The target is copper resistance protein CopC from Methylococcaceae.

Target sequence: MQKLLMIVLFWMAAGAAQAEAVSHHGGPILHCTPPQFFDESPAAESSVASVDEFTLFASDNTDPSTVNVWVNNTKIPAHVEQQRSGRWLIKGKLVAPITSGRVWFKVTGDSQEGCDELRVWNVYIR

Starting minibinder sequence: QRRRLRRELRRLRRRLQQLLRRRRRLRRRFYQAEDVSARQVAYYRAQRAYLNAMIAMVQARYQRVAAALQ

In silico complex, binder last:
Amino acid sequence: MQKLLMIVLFWMAAGAAQAEAVSHHGGPILHCTPPQFFDESPAAESSVASVDEFTLFASDNTDPSTVNVWVNNTKIPAHVEQQRSGRWLIKGKLVAPITSGRVWFKVTGDSQEGCDELRVWNVYIR
Amino acid sequence: QRRRLRRELRRLRRRLQQLLRRRRRLRRRFYQAEDVSARQVAYYRAQRAYLNAMIAMVQARYQRVAAALQ
């Protein structure tokens, strides 16, 4: 699948509720917009001396209670704080810095209506 | 006629549940996967979009048949 098609589907999703996101009013939720995750730090595909913390933003339709972050497959506690614009700042700190190798990040979250999204990115230690 | 329409509603409801299960399994697979690449996320989004389109079609037909029973 080409990235352009995925980006269009991400923004123009025809509403997709998970089965567990059937509105409690009787039908599956089909027309909702997934969260958007963006502006990660450290930046995707960058090289840094070490990683001991991260930040990124989520669109204003994000349910903050559903946000989870993993670093190298370890779930990291994340603080989620709403900004003046309505978007969410997601940040966290590792117990110990990662000082070698590749650092793989995964963030997941749902919109208030229950549409899911995930974003992944790599950062390299140099 | 009404009996046929009720059978069709039951069939459409079963089809809808099958599609919803497929979507849930797809999400679970990618939610729990380790070391997922951005390309694999793109594949997930495409598959999710396809299932959502199928669900919308089945749900629209369900609503039309349900209206015909009123």

All structures and binding outcomes here are computed predictions, not measurements.

Does R23S/A46F/Q59V hurt binding?

Prediction: No, binding is essentially unchanged. In the binder's first helix, position 23 trades glancing contact with target I29 and L30 for a brush with target Q2. In its second helix, V59 loses a faint contact, and position 46 stays unengaged. The binder shifts and gains contacts elsewhere, without net benefit. Only improvements carry forward, so the starting design remains the parent sequence.

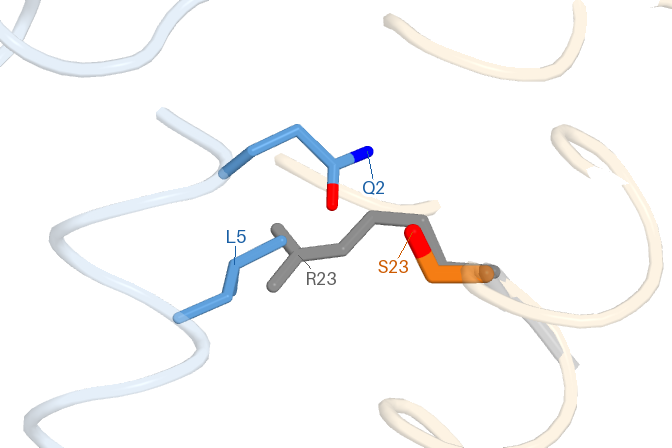
R23S with target Q2 and L5; the old side chain is gray, the new one orange and target residues blue. Only one of the repeated predictions is pictured each time, with dashes for its possible hydrogen bonds; only those that persist from model to model count as bonds in the text.

Is R48N/A49K/N52Q an upgrade over the parent sequence?

Prediction: No, it's a large downgrade, with no reliable bound arrangement. In the parent's second helix, R48 forms salt bridges with target D116 and E117 and hydrogen-bonds to the D116 backbone, while binder A49 and N52 have no stable partners. Losing arginine's charge and reach is the likeliest cause, though the replacements are not tested separately.

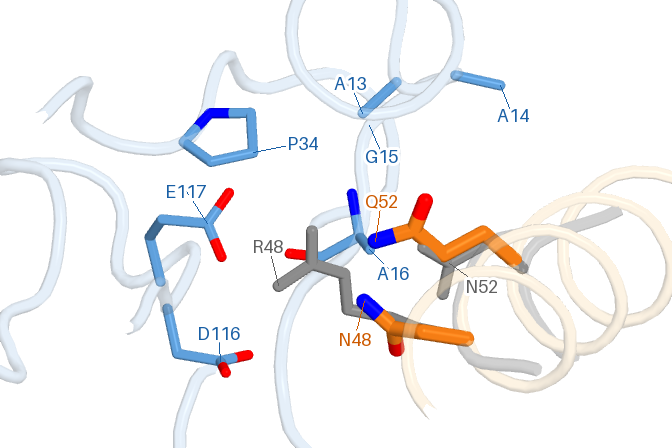
R48N and N52Q laid onto the parent's pose, with target residues including P34, D116 and E117.

If the Y31F mutant were built, would it beat the parent sequence at binding?

Prediction: Most likely, yes. At the end of the binder's first helix, F31 keeps tyrosine's backbone hydrogen bond to target K106 and its contact with T108, and now also lies against target D116, E117 and L118. Without the hydroxyl, the ring probably settles more closely onto these strands. Y31F joins the parent sequence.

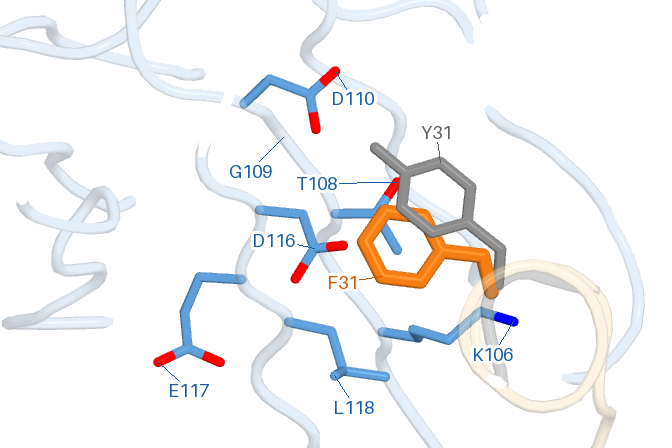
Y31F with target K106, T108 and D116 through L118.

R27K: keep or toss, binding-wise?

Prediction: Either, as binding is about the same. In the binder's first helix, R27 forms salt bridges with target D110 and D116. Lysine keeps the D110 bridge and still touches D116, which apparently suffices, even though binder R48 also loses its D116 bridge. The parent sequence retains R27.

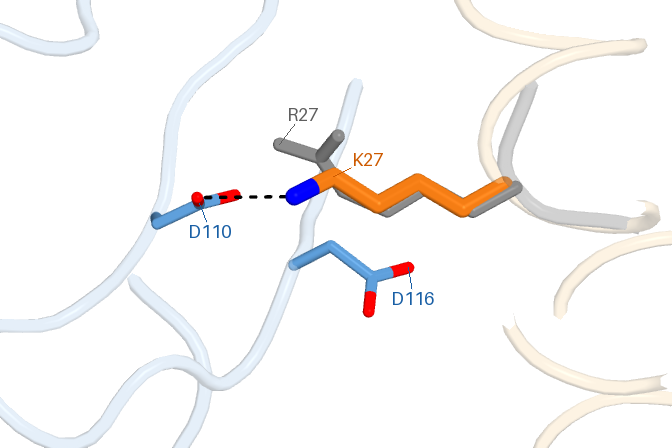
R27K with target D110 and D116.

Does L20E/R23Y/F31G hurt binding?

Prediction: Yes, severely. Binder G31 retains the backbone hydrogen bond to target K106 but has no side chain to cover T108 and D116 through L118. The binder shifts, with its E20 hydrogen-bonding to target H25 and its Y23 to target D116. These new bonds do not compensate. The missing ring is a plausible cause, but the other first-helix replacements may contribute.

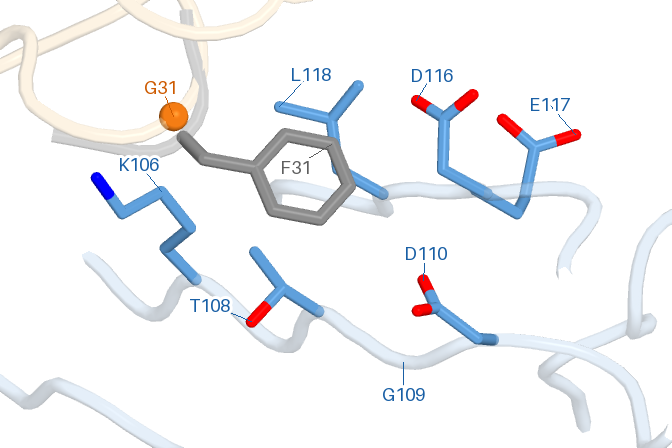
F31G with target K106, T108 and D116 through L118.

Is L20V an upgrade over the parent sequence?

Prediction: No, it's a sideways move. The binder repositions, but valine meets target P28 from the first helix just as leucine does. A smaller hydrophobic side chain seems adequate against this loop proline.

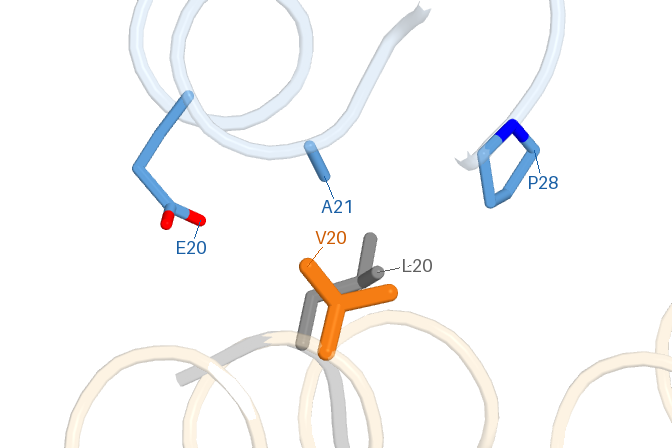
L20V with target E20, A21 and P28.

Assuming the A56R mutant were built, would it bind better than the parent sequence?

Prediction: Probably not; they'd be even. In the binder's second helix, alanine only grazes target L30, whereas arginine extends along L30 and H31. Extra contact with this loop evidently adds little.

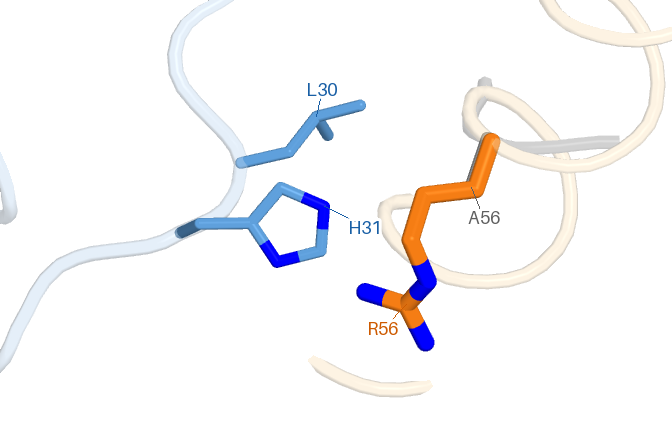
A56R with target L30 and H31.

F31L/A38S/R48K: keep or toss?

Prediction: Toss; binding worsens greatly, and the mutant cannot be placed reliably on the target. Binder A38 has little contact to lose, so suspicion falls on the other replacements. Leucine lacks the flat ring that spans target T108 and D116 through L118. Lysine keeps the charge but lacks the branched hydrogen-bonding group that arginine offers target D116 and E117. Either loss, or both, could be responsible.

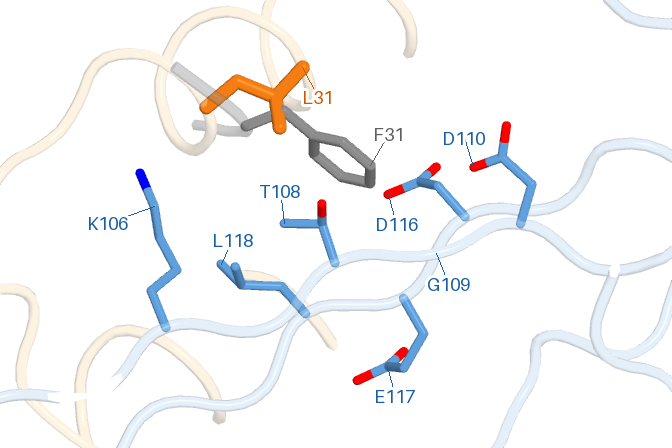
F31L with target K106, T108 and D116 through L118.

Does E34D hurt binding?

Prediction: No, binding hardly changes. This residue sits in the loop between the binder's helices, and both acids rest against target N73. That contact appears to tolerate a shorter side chain.

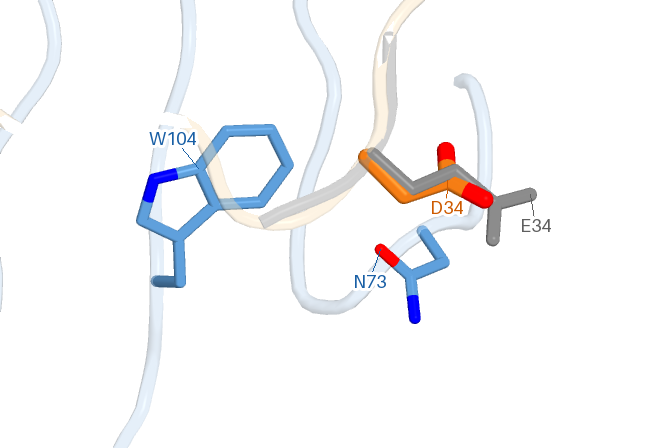
E34D with target N73 and W104.

Is L16Y/I55V/A56L an upgrade over the parent sequence?

Prediction: No, it's a sideways step. In a shifted pose, the larger binder residues Y16 and L56 reach target P28 and H31 respectively, and binder R23 gains a salt bridge to target D116. The smaller V55 gives up isoleucine's contact with target P28 and L30. Gains and losses may cancel, or each may matter little.

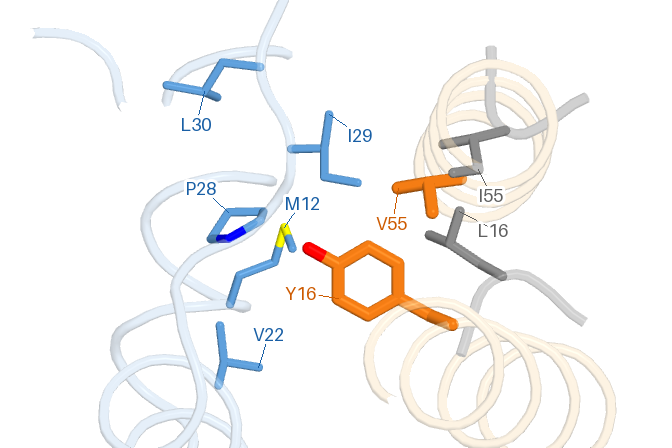
L16Y and I55V with target M12, V22 and P28 through L30.

If the R27Q mutant were built, would it beat the parent sequence?

Prediction: Probably not; it would fall short. Glutamine still touches target D116 but, being neutral, cannot form arginine's salt bridges with D110 and D116. The binder moves, and its I55 leaves target L30. Since lysine is tolerated here, positive charge appears to be what this acidic patch needs.

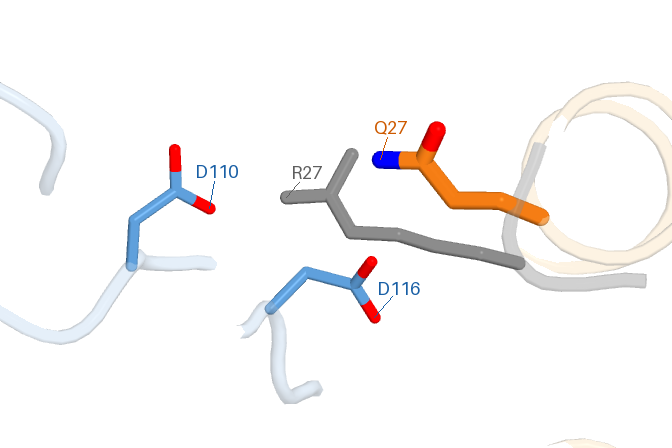
R27Q with target D110 and D116.

E34Q: keep or toss, as far as binding goes?

Prediction: Either; binding is essentially unaffected. Glutamine in the binder's loop leans on target N73 as glutamate does, suggesting that the negative charge is dispensable. The parent sequence stays as it is.

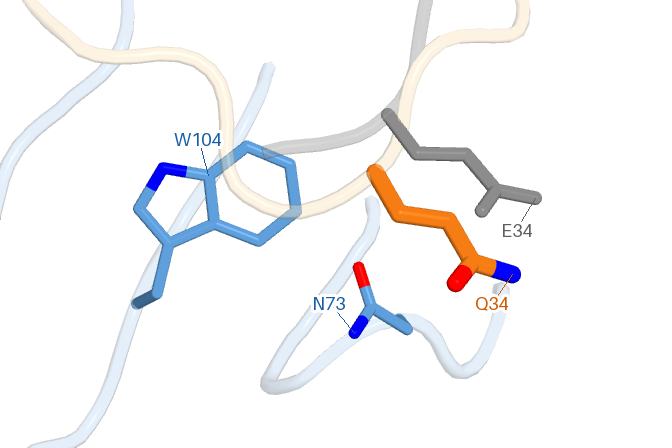
E34Q with target N73 and W104.

Does R27K/E34G/A38Q hurt binding?

Prediction: No, it helps. Where binder E34 simply touches target N73, G34 makes backbone hydrogen bonds to N73 and K106. Early in the second helix, Q38 turns alanine's faint contact with target V120 into close packing and a hydrogen bond to its backbone. Binder K27 keeps the salt bridge to target D110 but not the one to D116.

The surrounding backbone bonds rearrange. Binder F30 and Q32 take over from F31 and A33 in binding target K106, binder A33 meets target W70, and binder V36 loses its bond to target W104. Glycine's flexibility may permit this new fit. R27K alone is neutral, which points toward E34G, A38Q or the combination, without isolating any. All three enter the parent sequence.

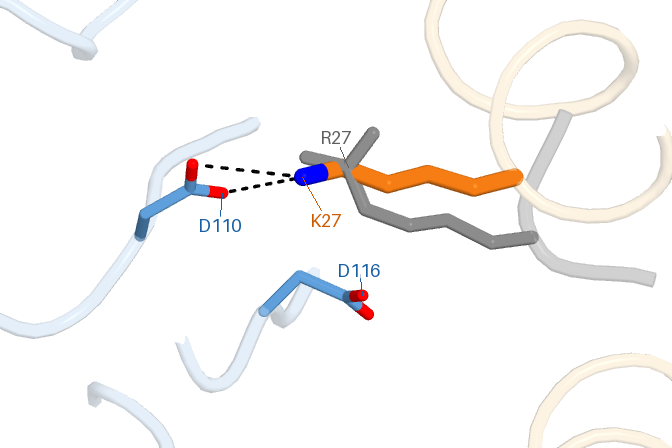
R27K with target D110 and D116.

Is F30N an upgrade over the parent sequence?

Prediction: No, it's a downgrade. Near the end of the binder's first helix, either residue makes the backbone hydrogen bond to target K106, so direct contacts do not explain the result. The effect may be indirect: binder G34 loses its bond to K106, and binder V36 and N52 part from target V120 and L30 respectively. Asparagine, a poor helix former, could unsettle the adjoining loop.

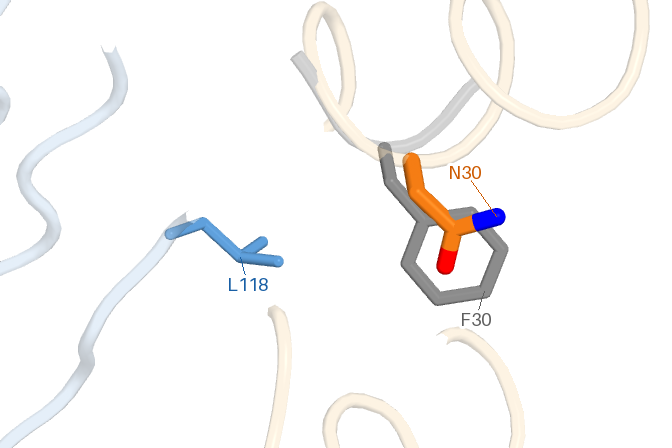
F30N with target L118.

Assuming the Y62D mutant were built, would it outdo the parent sequence at binding?

Prediction: Probably not; the two would be level. Late in the binder's second helix, tyrosine lies against target V22, while aspartate finds no lasting partner. That contact seems to contribute little.

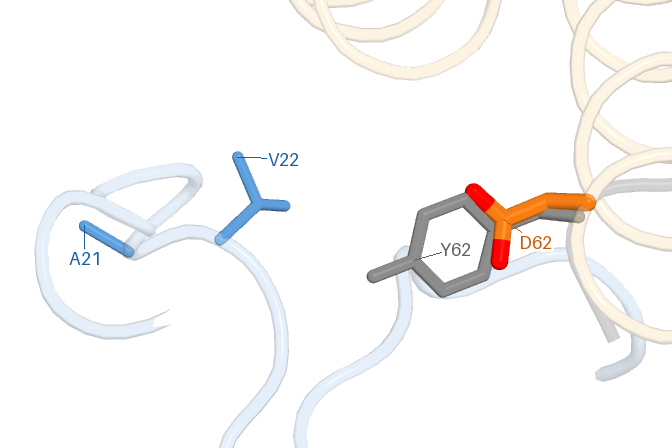
Y62D with target A21 and V22.

Y44F: keep or toss, binding-wise?

Prediction: Either, since binding stays about level. The ring in the binder's second helix still covers target L118, but the hydrogen bond to target D116 goes with the hydroxyl. The ring may be the useful part, although new contacts between the binder's first helix and target Q18 and E20 could mask a cost. The parent sequence retains Y44.

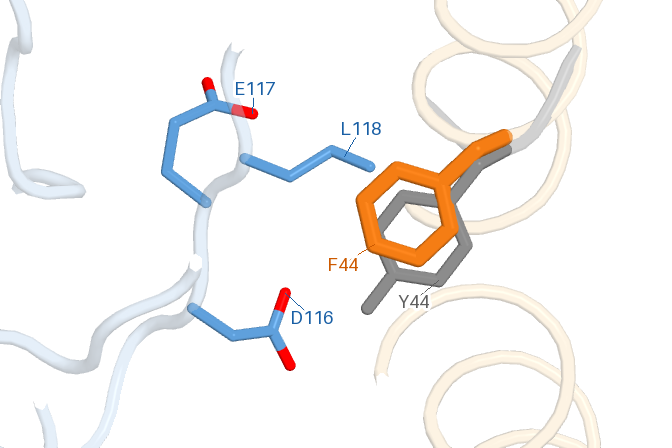
Y44F with target D116, E117 and L118.

Does R13V/Q32K/I55Q hurt binding?

Prediction: No, binding is much the same. Binder V13, in the first helix, picks up target M12, while the polar Q55 loses isoleucine's snug contact with target P28 and L30. In the binder's loop, K32 preserves the bond to target K106, as expected for a backbone interaction. The pose changes, trading some contact at target V120 for more at G109, D116 and L118, and the mutant is not carried forward.

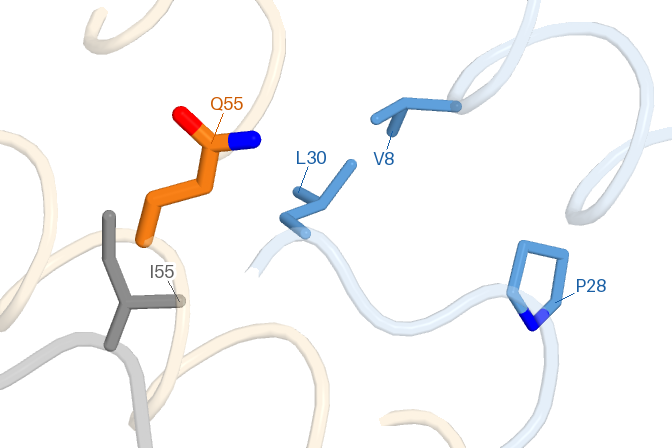
I55Q with target V8, P28 and L30.

The best design overall carries R27K/Y31F/E34G/A38Q and is predicted to bind far better than the starting design, with a confidently modelled interface.

Final sequence: QRRRLRRELRRLRRRLQQLLRRRRRLKRRFFQAGDVSQRQVAYYRAQRAYLNAMIAMVQARYQRVAAALQ

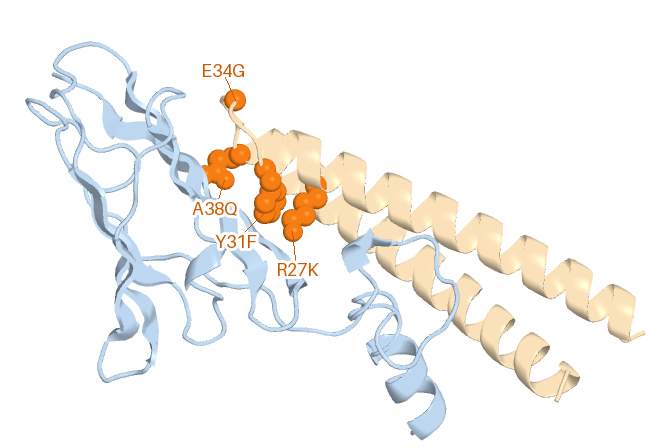
The final complex, with the target pale blue, the binder pale orange and the side chains that differ from the start as orange spheres.

The predictions favor a binder that covers the target's strands with aromatic rings and meets their acidic residues with positive charge. Binder position 31 does best with phenylalanine, lying across target T108 and D116 through L118. Position 27 takes lysine or arginine opposite target D110, and position 44 takes tyrosine or phenylalanine against target L118. Arginine appears preferable at position 48, facing target D116 and E117. Binder D35 and R45 pair with target R102 and E117 respectively, and binder V41 contacts target L118 and V120, though these positions are untested.

Around the binder's loop, the predictions favor F30 and the combination of G34 and Q38, which together accompany hydrogen bonds to target N73, K106 and V120. Binder positions 20, 55, 56 and 62, which face the target's loop from V22 to H31, appear more forgiving.

They argue against neutral glutamine at binder position 27 and asparagine at 30. Removing the ring at 31 or the arginine at 48 looks riskiest: every large predicted loss involves at least one of these changes, though always alongside other replacements.